# Designing a nanobody against a tetratricopeptide repeat protein

The target is a tetratricopeptide repeat group 5 domain-containing protein from unclassified Opitutaceae, possibly just one domain of it.

Target sequence: MSDWKPILDAIIGSRHGGQIEALVPRLRDLDRRFPHIAEIQYQLAWTLDTLDRPAEALPYYEKALVLGLAEPNEHIGALIGLANCQRLDGAADRAVSTLQNARLQFPDNPELLPWLALALHAAGRPADAVRELVDVLLDTTEAPELMAQQRALRHHAGKL

Starting nanobody: QVQLVESGGGLVQAGGSLRLSCAASGYESRILSMGWFRQAPGKEREGVAAMVLFLDLTLYADSVKGRFTISRDKGKNTVYLQMDSLKPEDTATYYCAALFLINKDELEFHWGQGTQVTVSS

Here is the predicted structure of the unmutated complex.
């Protein structure tokens, strides 16, 4: 436990001083040495994702989620990352399923919903995507001008 | 209060099978993932199999792939570990573990008390 954390922190901390690609072999070596650490899986997934390598990132997001990320923001971030990698890898229907199941577990957190809309659009369901975006906008806005339009926007979005 | 109760351990001959179960109970917490870890005397605890319940996403240790299967009972917070083709190396105390969402934003791991699996030659 303690042996891997300083190494991971050093790898992550060097990201601004060099090429992100150089972090991949270092993170993979750390993963081989400490193979059941959810945070290492998450950082490896995120690094690959940032490098536009979603097919490679996807299994590391899965492993991070299975091992369990105790920080809720990282857990939700891994769900979003998994779904976005599924969408980018051509599995848009899987991305929709991942995010719809995730929102049942986190019903008070709107963070997932714009990503669900992106997945719906990629799955050939643009009307559903627009309805989700309108709904999350209206559910979260504090702008009085948008609040004044709420009933009309929900009505017309519901007819799409 | 959250509780995890394992059952199904025992003594079995090499090549045999056992099925472990883990039932989770508690108040209004949600269970996000459940899995099995094992620890043999003098060795570190290792992950065996786990799943993210709401995604049906599973992961296995390389040493058990093809022999062990994790599954769950839909509608109940119960997971099973089907252990086939058991080897003496599988002898260990098997622990259920689960990641709980407490309230809307707090995650906690909880562990069961363990069940002994002994595989004789």
């Amino acid at each position: 436990m303690s042996d891997w954390k300083p190494i991971l922190d050093a790898i992550i901390g060097s990201r601004h001083g060099g090429q992100i690609e150089a972090l991949v072999p270092r993170l993979r070596d750390l993963d081989r040495r400490f193979p059941h650490i959810a945070e290492i899986q998450y950082q490896l997934a995120w690094t690959l994702d940032t490098l536009d390598r979603p097919a490679e990132a996807l299994p590391y997001y899965e492993k991070a989620l299975v091992l369990g990320l105790a920080e809720p923001n990282e857990h939700i971030g891994a769900l979003i990352g998994l779904a976005n990698c599924q969408r980018l890898d051509g599995a848009a229907d899987r991305a929709v399923s991942t995010l719809q199941n995730a929102r049942l577990q986190f019903p008070d957190n709107p963070e997932l919903l714009p990503w669900l809309a992106l997945a719906l659009h990629a799955a050939g369901r643009p009307a559903d995507a627009v309805r989700e975006l309108v709904d999350v906008l209206l559910d979260t806005t504090e702008a009085p001008e948008l609040m004044a339009q709420q009933r009309a926007l929900r009505h017309h979005a519901g007819k799409l | 209060q959250v509780q995890l109760v394992e059952s199904g351990g025992g003594l079995v001959q090499a090549g045999g099978s056992l099925r472990l179960s883990c039932a989770a109970s508690g108040y209004e917490s949600r269970i996000l993932s459940m899995g099995w870890f094992r620890q043999a005397p003098g060795k570190e605890r290792e992950g065996v199999a786990a799943m993210v319940l709401f995604l049906d996403l599973t992961l296995y240790a390389d040493s058990v792939k093809g022999r062990f299967t994790i599954s769950r009972d839909k509608g109940k917070n119960t997971v099973y570990l089907q252990m086939d083709s058991l080897k003496p190396e599988d002898t260990a105390t098997y622990y259920c573990a689960a990641l709980f969402l407490i309230n809307k934003d707090e995650l906690e791991f909880h562990w069961g008390q363990g069940t002994q699996v002994t595989v004789s030659s």

The site includes helical residues such as Glu62, Leu65, Val66, His75, Asn101 and Gln105, and loop residues such as Gly68, Ala70 and Phe106. Numbering is sequential along each chain, not an antibody scheme.

All structures and binding changes here are computational predictions, not observations. Each variant mutates the best nanobody so far, the template, and is compared with it.

## Variant 1

Problem: What does Phe54→Val in CDR2 do?

Solution: It is predicted to diminish binding, and is dropped. Phe54 lies against the target's Leu79, Asn101 and Gln105, and its backbone hydrogen-bonds to Asn101. The valine variant cannot be placed reliably, so the cause is unclear.

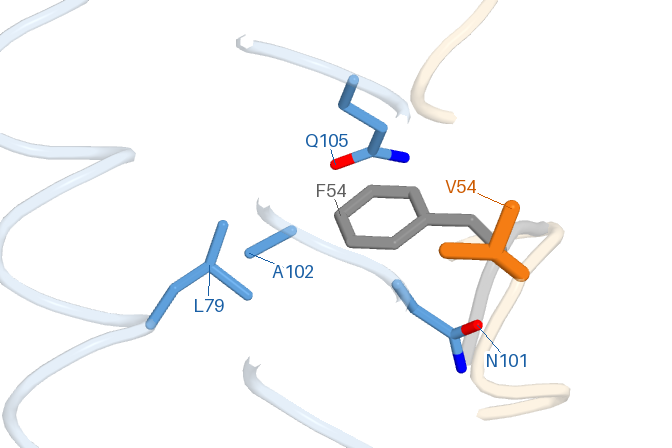
Phe54→Val near target Leu79, Asn101 and Gln105, with the old side chain gray, the new one orange and target residues blue. In every panel, a dashed line is a polar contact in that particular model; the description keeps to bonds found in a majority of the models.

## Variant 2

Problem: How does Leu55→Lys in CDR2 fare?

Solution: Predicted binding is much weaker, so leucine stays. Leu55 rests on target Thr98, while the lysine variant finds no dependable docking position. Burying a charge at a nonpolar contact is probably costly.

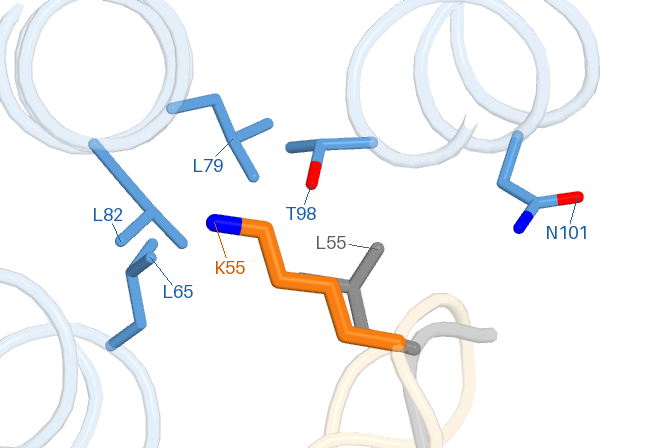
Leu55→Lys, overlaid on the earlier design's pose, near target Leu65, Leu82 and Thr98.

## Variant 3

Problem: What if Phe54→Val is paired with Leu99→Met in CDR3?

Solution: The pair underperforms in silico and is discarded. In the template, Phe54 meets target Leu79, Asn101 and Gln105, and Leu99 meets Gly68; the new contacts are uncertain. Valine alone is already unfavorable, so methionine's effect is unknown.

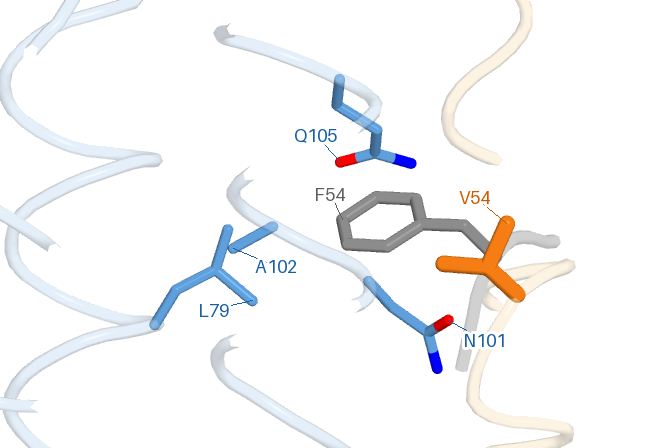
Phe54→Val near target Leu79, Asn101 and Gln105.

## Variant 4

Problem: What follows from Ser33→Tyr in CDR1 with Phe54→Leu?

Solution: The combination is predicted to be very damaging and is not kept. Ser33 only grazes target Leu65 and Val66, and a tyrosine ring may not fit there. With no trustworthy pose, and Phe54 also replaced, neither mutation can be singled out.

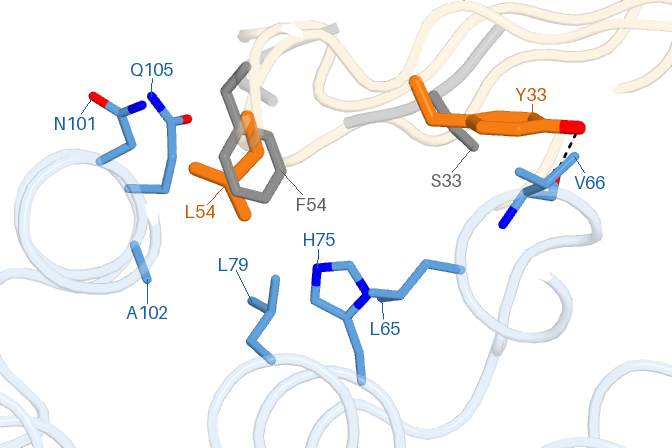
Phe54→Leu and Ser33→Tyr near target Leu65, Val66, Leu79 and Gln105.

## Variant 5

Problem: How does Leu57→Lys in CDR2 affect binding?

Solution: The variant is predicted to bind far worse and is rejected. Leu57 sits against target Glu62 and Val66. Lysine could in principle pair with the glutamate, but no convincing pose emerges, suggesting that nonpolar packing matters more here.

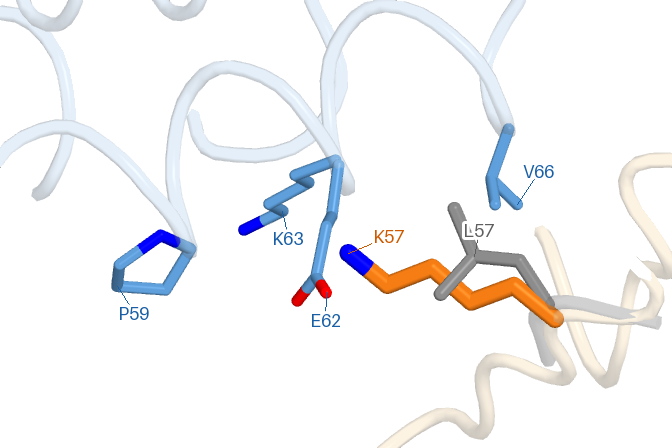
Leu57→Lys, overlaid on the earlier design's pose, near target Glu62, Lys63 and Val66.

## Variant 6

Problem: And Leu57→Phe?

Solution: It underperforms in silico, so Leu57 remains. Phenylalanine offers target Glu62 and Val66 another nonpolar side chain, yet the complex is poorly defined. Shape probably counts as well as hydrophobicity.

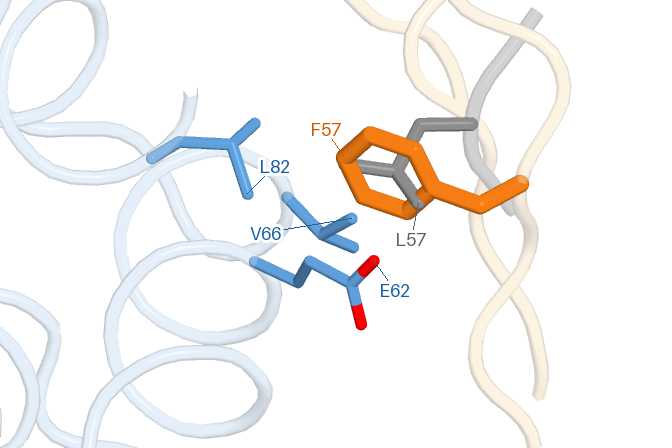
Leu57→Phe near target Glu62, Val66 and Leu82.

## Variant 7

Problem: What is the effect of Val52→Asn in CDR2?

Solution: It is predicted to boost binding greatly, and this variant becomes the template. Valine simply packs against target Leu65 and Val66. Asparagine keeps the Val66 contact and hydrogen-bonds to the backbone of Leu65, which plausibly anchors the loop. The nanobody's Leu55, Leu59 and Leu101 also gain contacts with Leu65, Leu67 and Gln105, respectively.

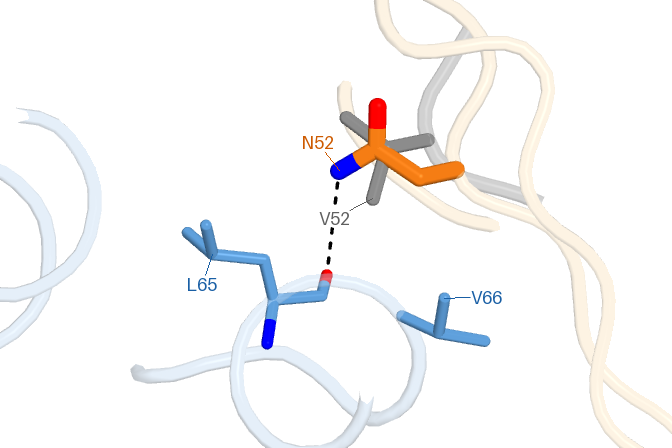
Val52→Asn beside target Leu65 and Val66.

## Variant 8

Problem: What does Leu101→Ile in CDR3 change?

Solution: It is predicted to be tolerated, without benefit, so the template stands. Leucine touches target Gln105 and Phe106, isoleucine only Gln105, and the salt bridge from nanobody Lys104 to target Asp108 disappears. These contacts seem dispensable in this template.

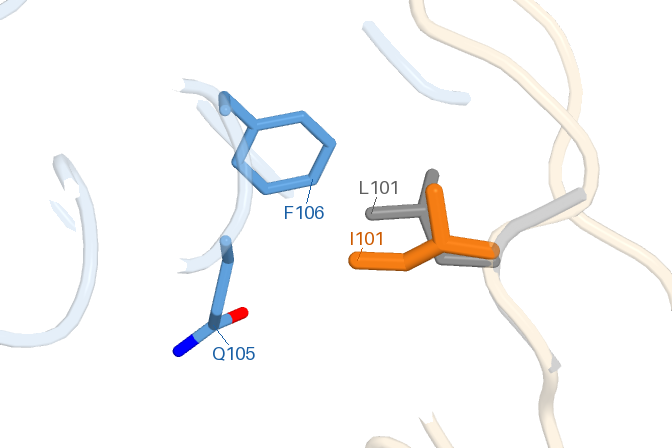
Leu101→Ile beside target Gln105 and Phe106.

## Variant 9

Problem: How does Phe54→Ala compare?

Solution: It outperforms the template in silico and replaces it. Alanine gives up the ring's contact with target Gln105 but keeps the backbone hydrogen bond to Asn101. Nanobody Asn52 now packs against Leu65, and Leu55 reaches Leu82. A small side chain may let CDR2 settle closer. Valine is larger and was tested before Asn52 arrived, either of which could explain its different result.

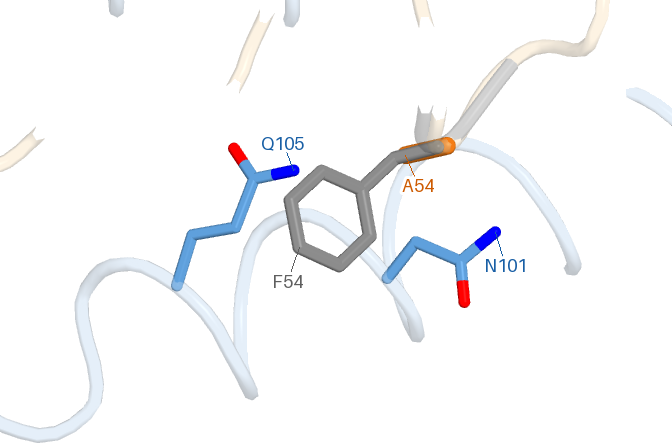
Phe54→Ala beside target Asn101 and Gln105.

## Variant 10

Problem: What comes of Phe109→Trp in CDR3?

Solution: Predicted binding is about unchanged, and phenylalanine stays. Tryptophan trades contacts with target Gly68 and Ala70 for packing on Leu67 and a hydrogen bond to its backbone. Losses elsewhere may cancel that gain: nanobody Asn52, Leu55 and Leu99 stop packing against Leu65, Leu82 and Gly68, respectively.

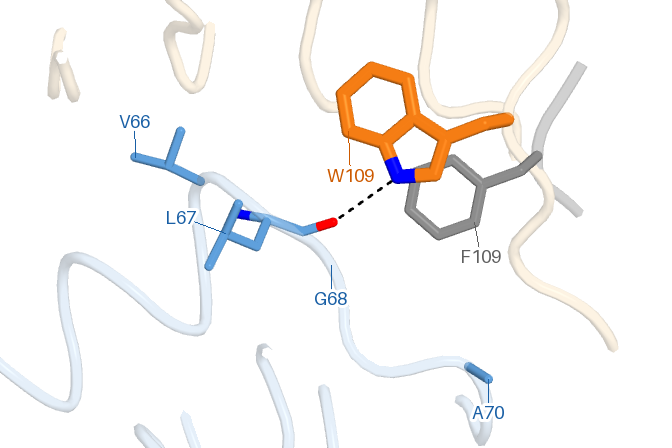
Phe109→Trp near target Leu67, Gly68 and Ala70.

## Variant 11

Problem: What about Leu107→Ile in CDR3?

Solution: Predicted binding is weaker, so the mutation is dropped. Both isomers touch target Ala70, Pro72 and His75, but nanobody Leu99 loses Ala70, and Phe109 loses Gly68 and Ala70. Branching nearer the backbone may nudge these neighbors off the target's loop.

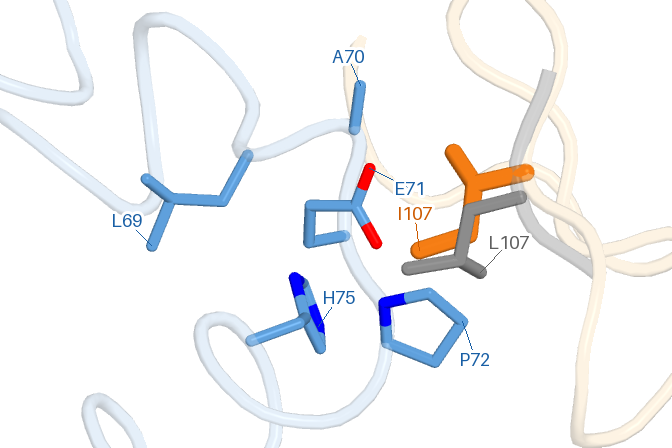
Leu107→Ile near target Ala70, Pro72 and His75.

## Variant 12

Problem: How do Ser33→Asn and Leu101→Val fare together?

Solution: The pair is predicted to be advantageous, and both enter the template. Where serine only brushes the target, Asn33 hydrogen-bonds to the backbone of Leu65 and Val66. Val101 keeps target Phe106 but lets go of Gln105. Nanobody Leu32, Ala50 and Ala54 gain packing against Phe106, Val66 and Asn101, respectively. The hydrogen bonds are a plausible cause, but neither mutation is tested alone.

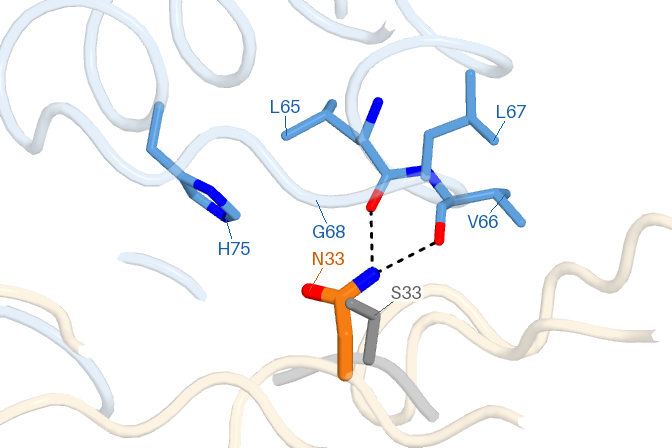
Ser33→Asn near target Leu65, Val66, Leu67 and Gly68.

## Variant 13

Problem: What does Asp105→Asn in CDR3 do?

Solution: It is predicted to be neutral and is not adopted. Either residue merely skims target Pro72, so the charge probably matters little.

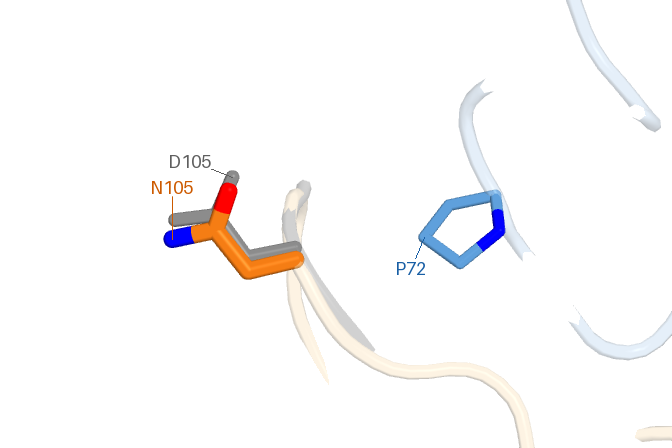
Asp105→Asn near target Pro72.

## Variant 14

Problem: How does Phe109→Trp fare in the present template?

Solution: The variant is predicted to bind better and becomes the template. Phenylalanine touches target Gly68 and Ala70, tryptophan only Gly68, so the contacts do not explain the gain. With Asn33 and Val101 present, however, the neighboring losses of variant 10 do not recur.

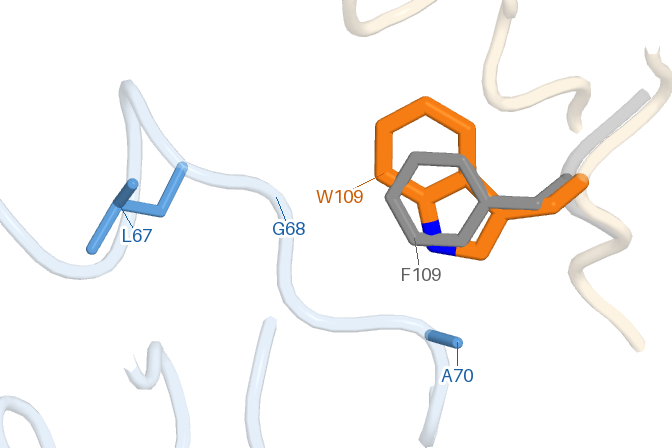
Phe109→Trp near target Leu67, Gly68 and Ala70.

## Variant 15

Problem: What results from Leu32→Ile in CDR1 with Leu57→Ile?

Solution: Together they are predicted to diminish binding, and both leucines stay. Position 32 still meets target His75, Gln105 and Phe106, and position 57 still meets Glu62 and Val66. Nanobody Ile31 even gains a backbone hydrogen bond to Gln105. The contacts neither explain the decline nor show which mutation causes it.

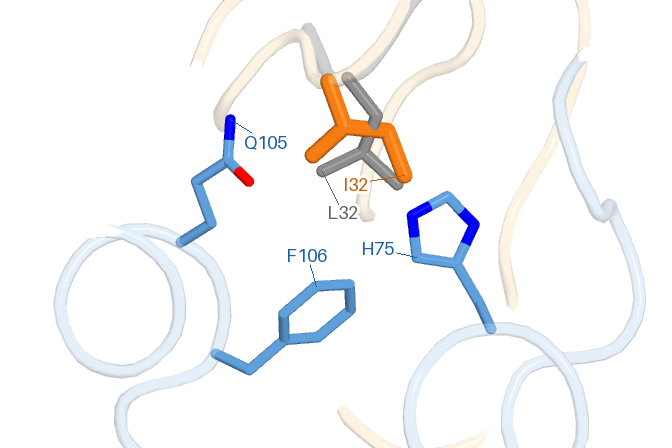
Leu32→Ile near target His75, Gln105 and Phe106.

## Variant 16

Problem: What is the effect of Leu99→Phe?

Solution: It is predicted to be damaging and is discarded. The ring keeps target Gly68 and swaps Ala70 for Leu69. Although nanobody Asn33 gains packing against Val66, Asn52 loses both its hydrogen bond and its packing with Leu65, and Lys104 leaves Asp108. The bulkier ring may shift the nanobody enough to break the Asn52 anchor.

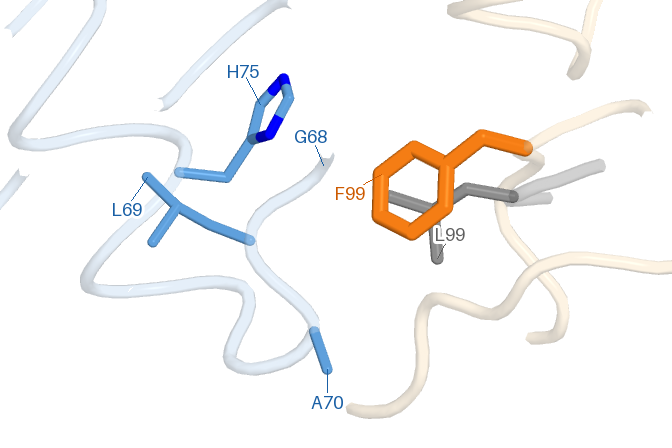
Leu99→Phe near target Gly68, Leu69 and Ala70.

## The final design

Variant 14 is the best overall, carrying Ser33→Asn, Val52→Asn, Phe54→Ala, Leu101→Val and Phe109→Trp. It is predicted to bind far better than the starting nanobody, with a confidently modelled interface.

Final sequence: QVQLVESGGGLVQAGGSLRLSCAASGYESRILNMGWFRQAPGKEREGVAAMNLALDLTLYADSVKGRFTISRDKGKNTVYLQMDSLKPEDTATYYCAALFVINKDELEWHWGQGTQVTVSS

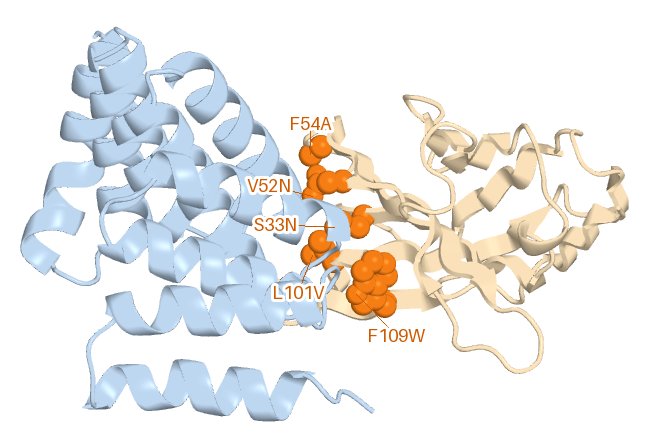
The final complex, with the target pale blue, the nanobody pale orange and side chains that differ from the start as orange spheres.

## What this target wants

The predictions favor short polar side chains that hydrogen-bond to the target's backbone at Leu65 and Val66. Nanobody Asn52 has the clearest support; Asn33 plays a similar role but arrives alongside Val101, which meets target Phe106.

Around these anchors, they favor nonpolar packing. In CDR2, Leu55 covers target Leu65, Leu82 and Thr98, Leu57 and Leu59 share Val66, and a small alanine at 54 suits Asn101 once Asn52 is present. Leu32 meets His75, Gln105 and Phe106. In CDR3, Leu99, Leu107 and Trp109 cover the target's Gly68, Ala70 and Pro72 between them, though tryptophan helps only in the template with Asn33 and Val101.

The predictions disfavor lysine at nanobody positions 55 and 57, phenylalanine at 57 and 99, isoleucine at 107 and, in the starting background, valine at 54. Tyr33 with Leu54, and Ile32 with Ile57, are disfavored as pairs.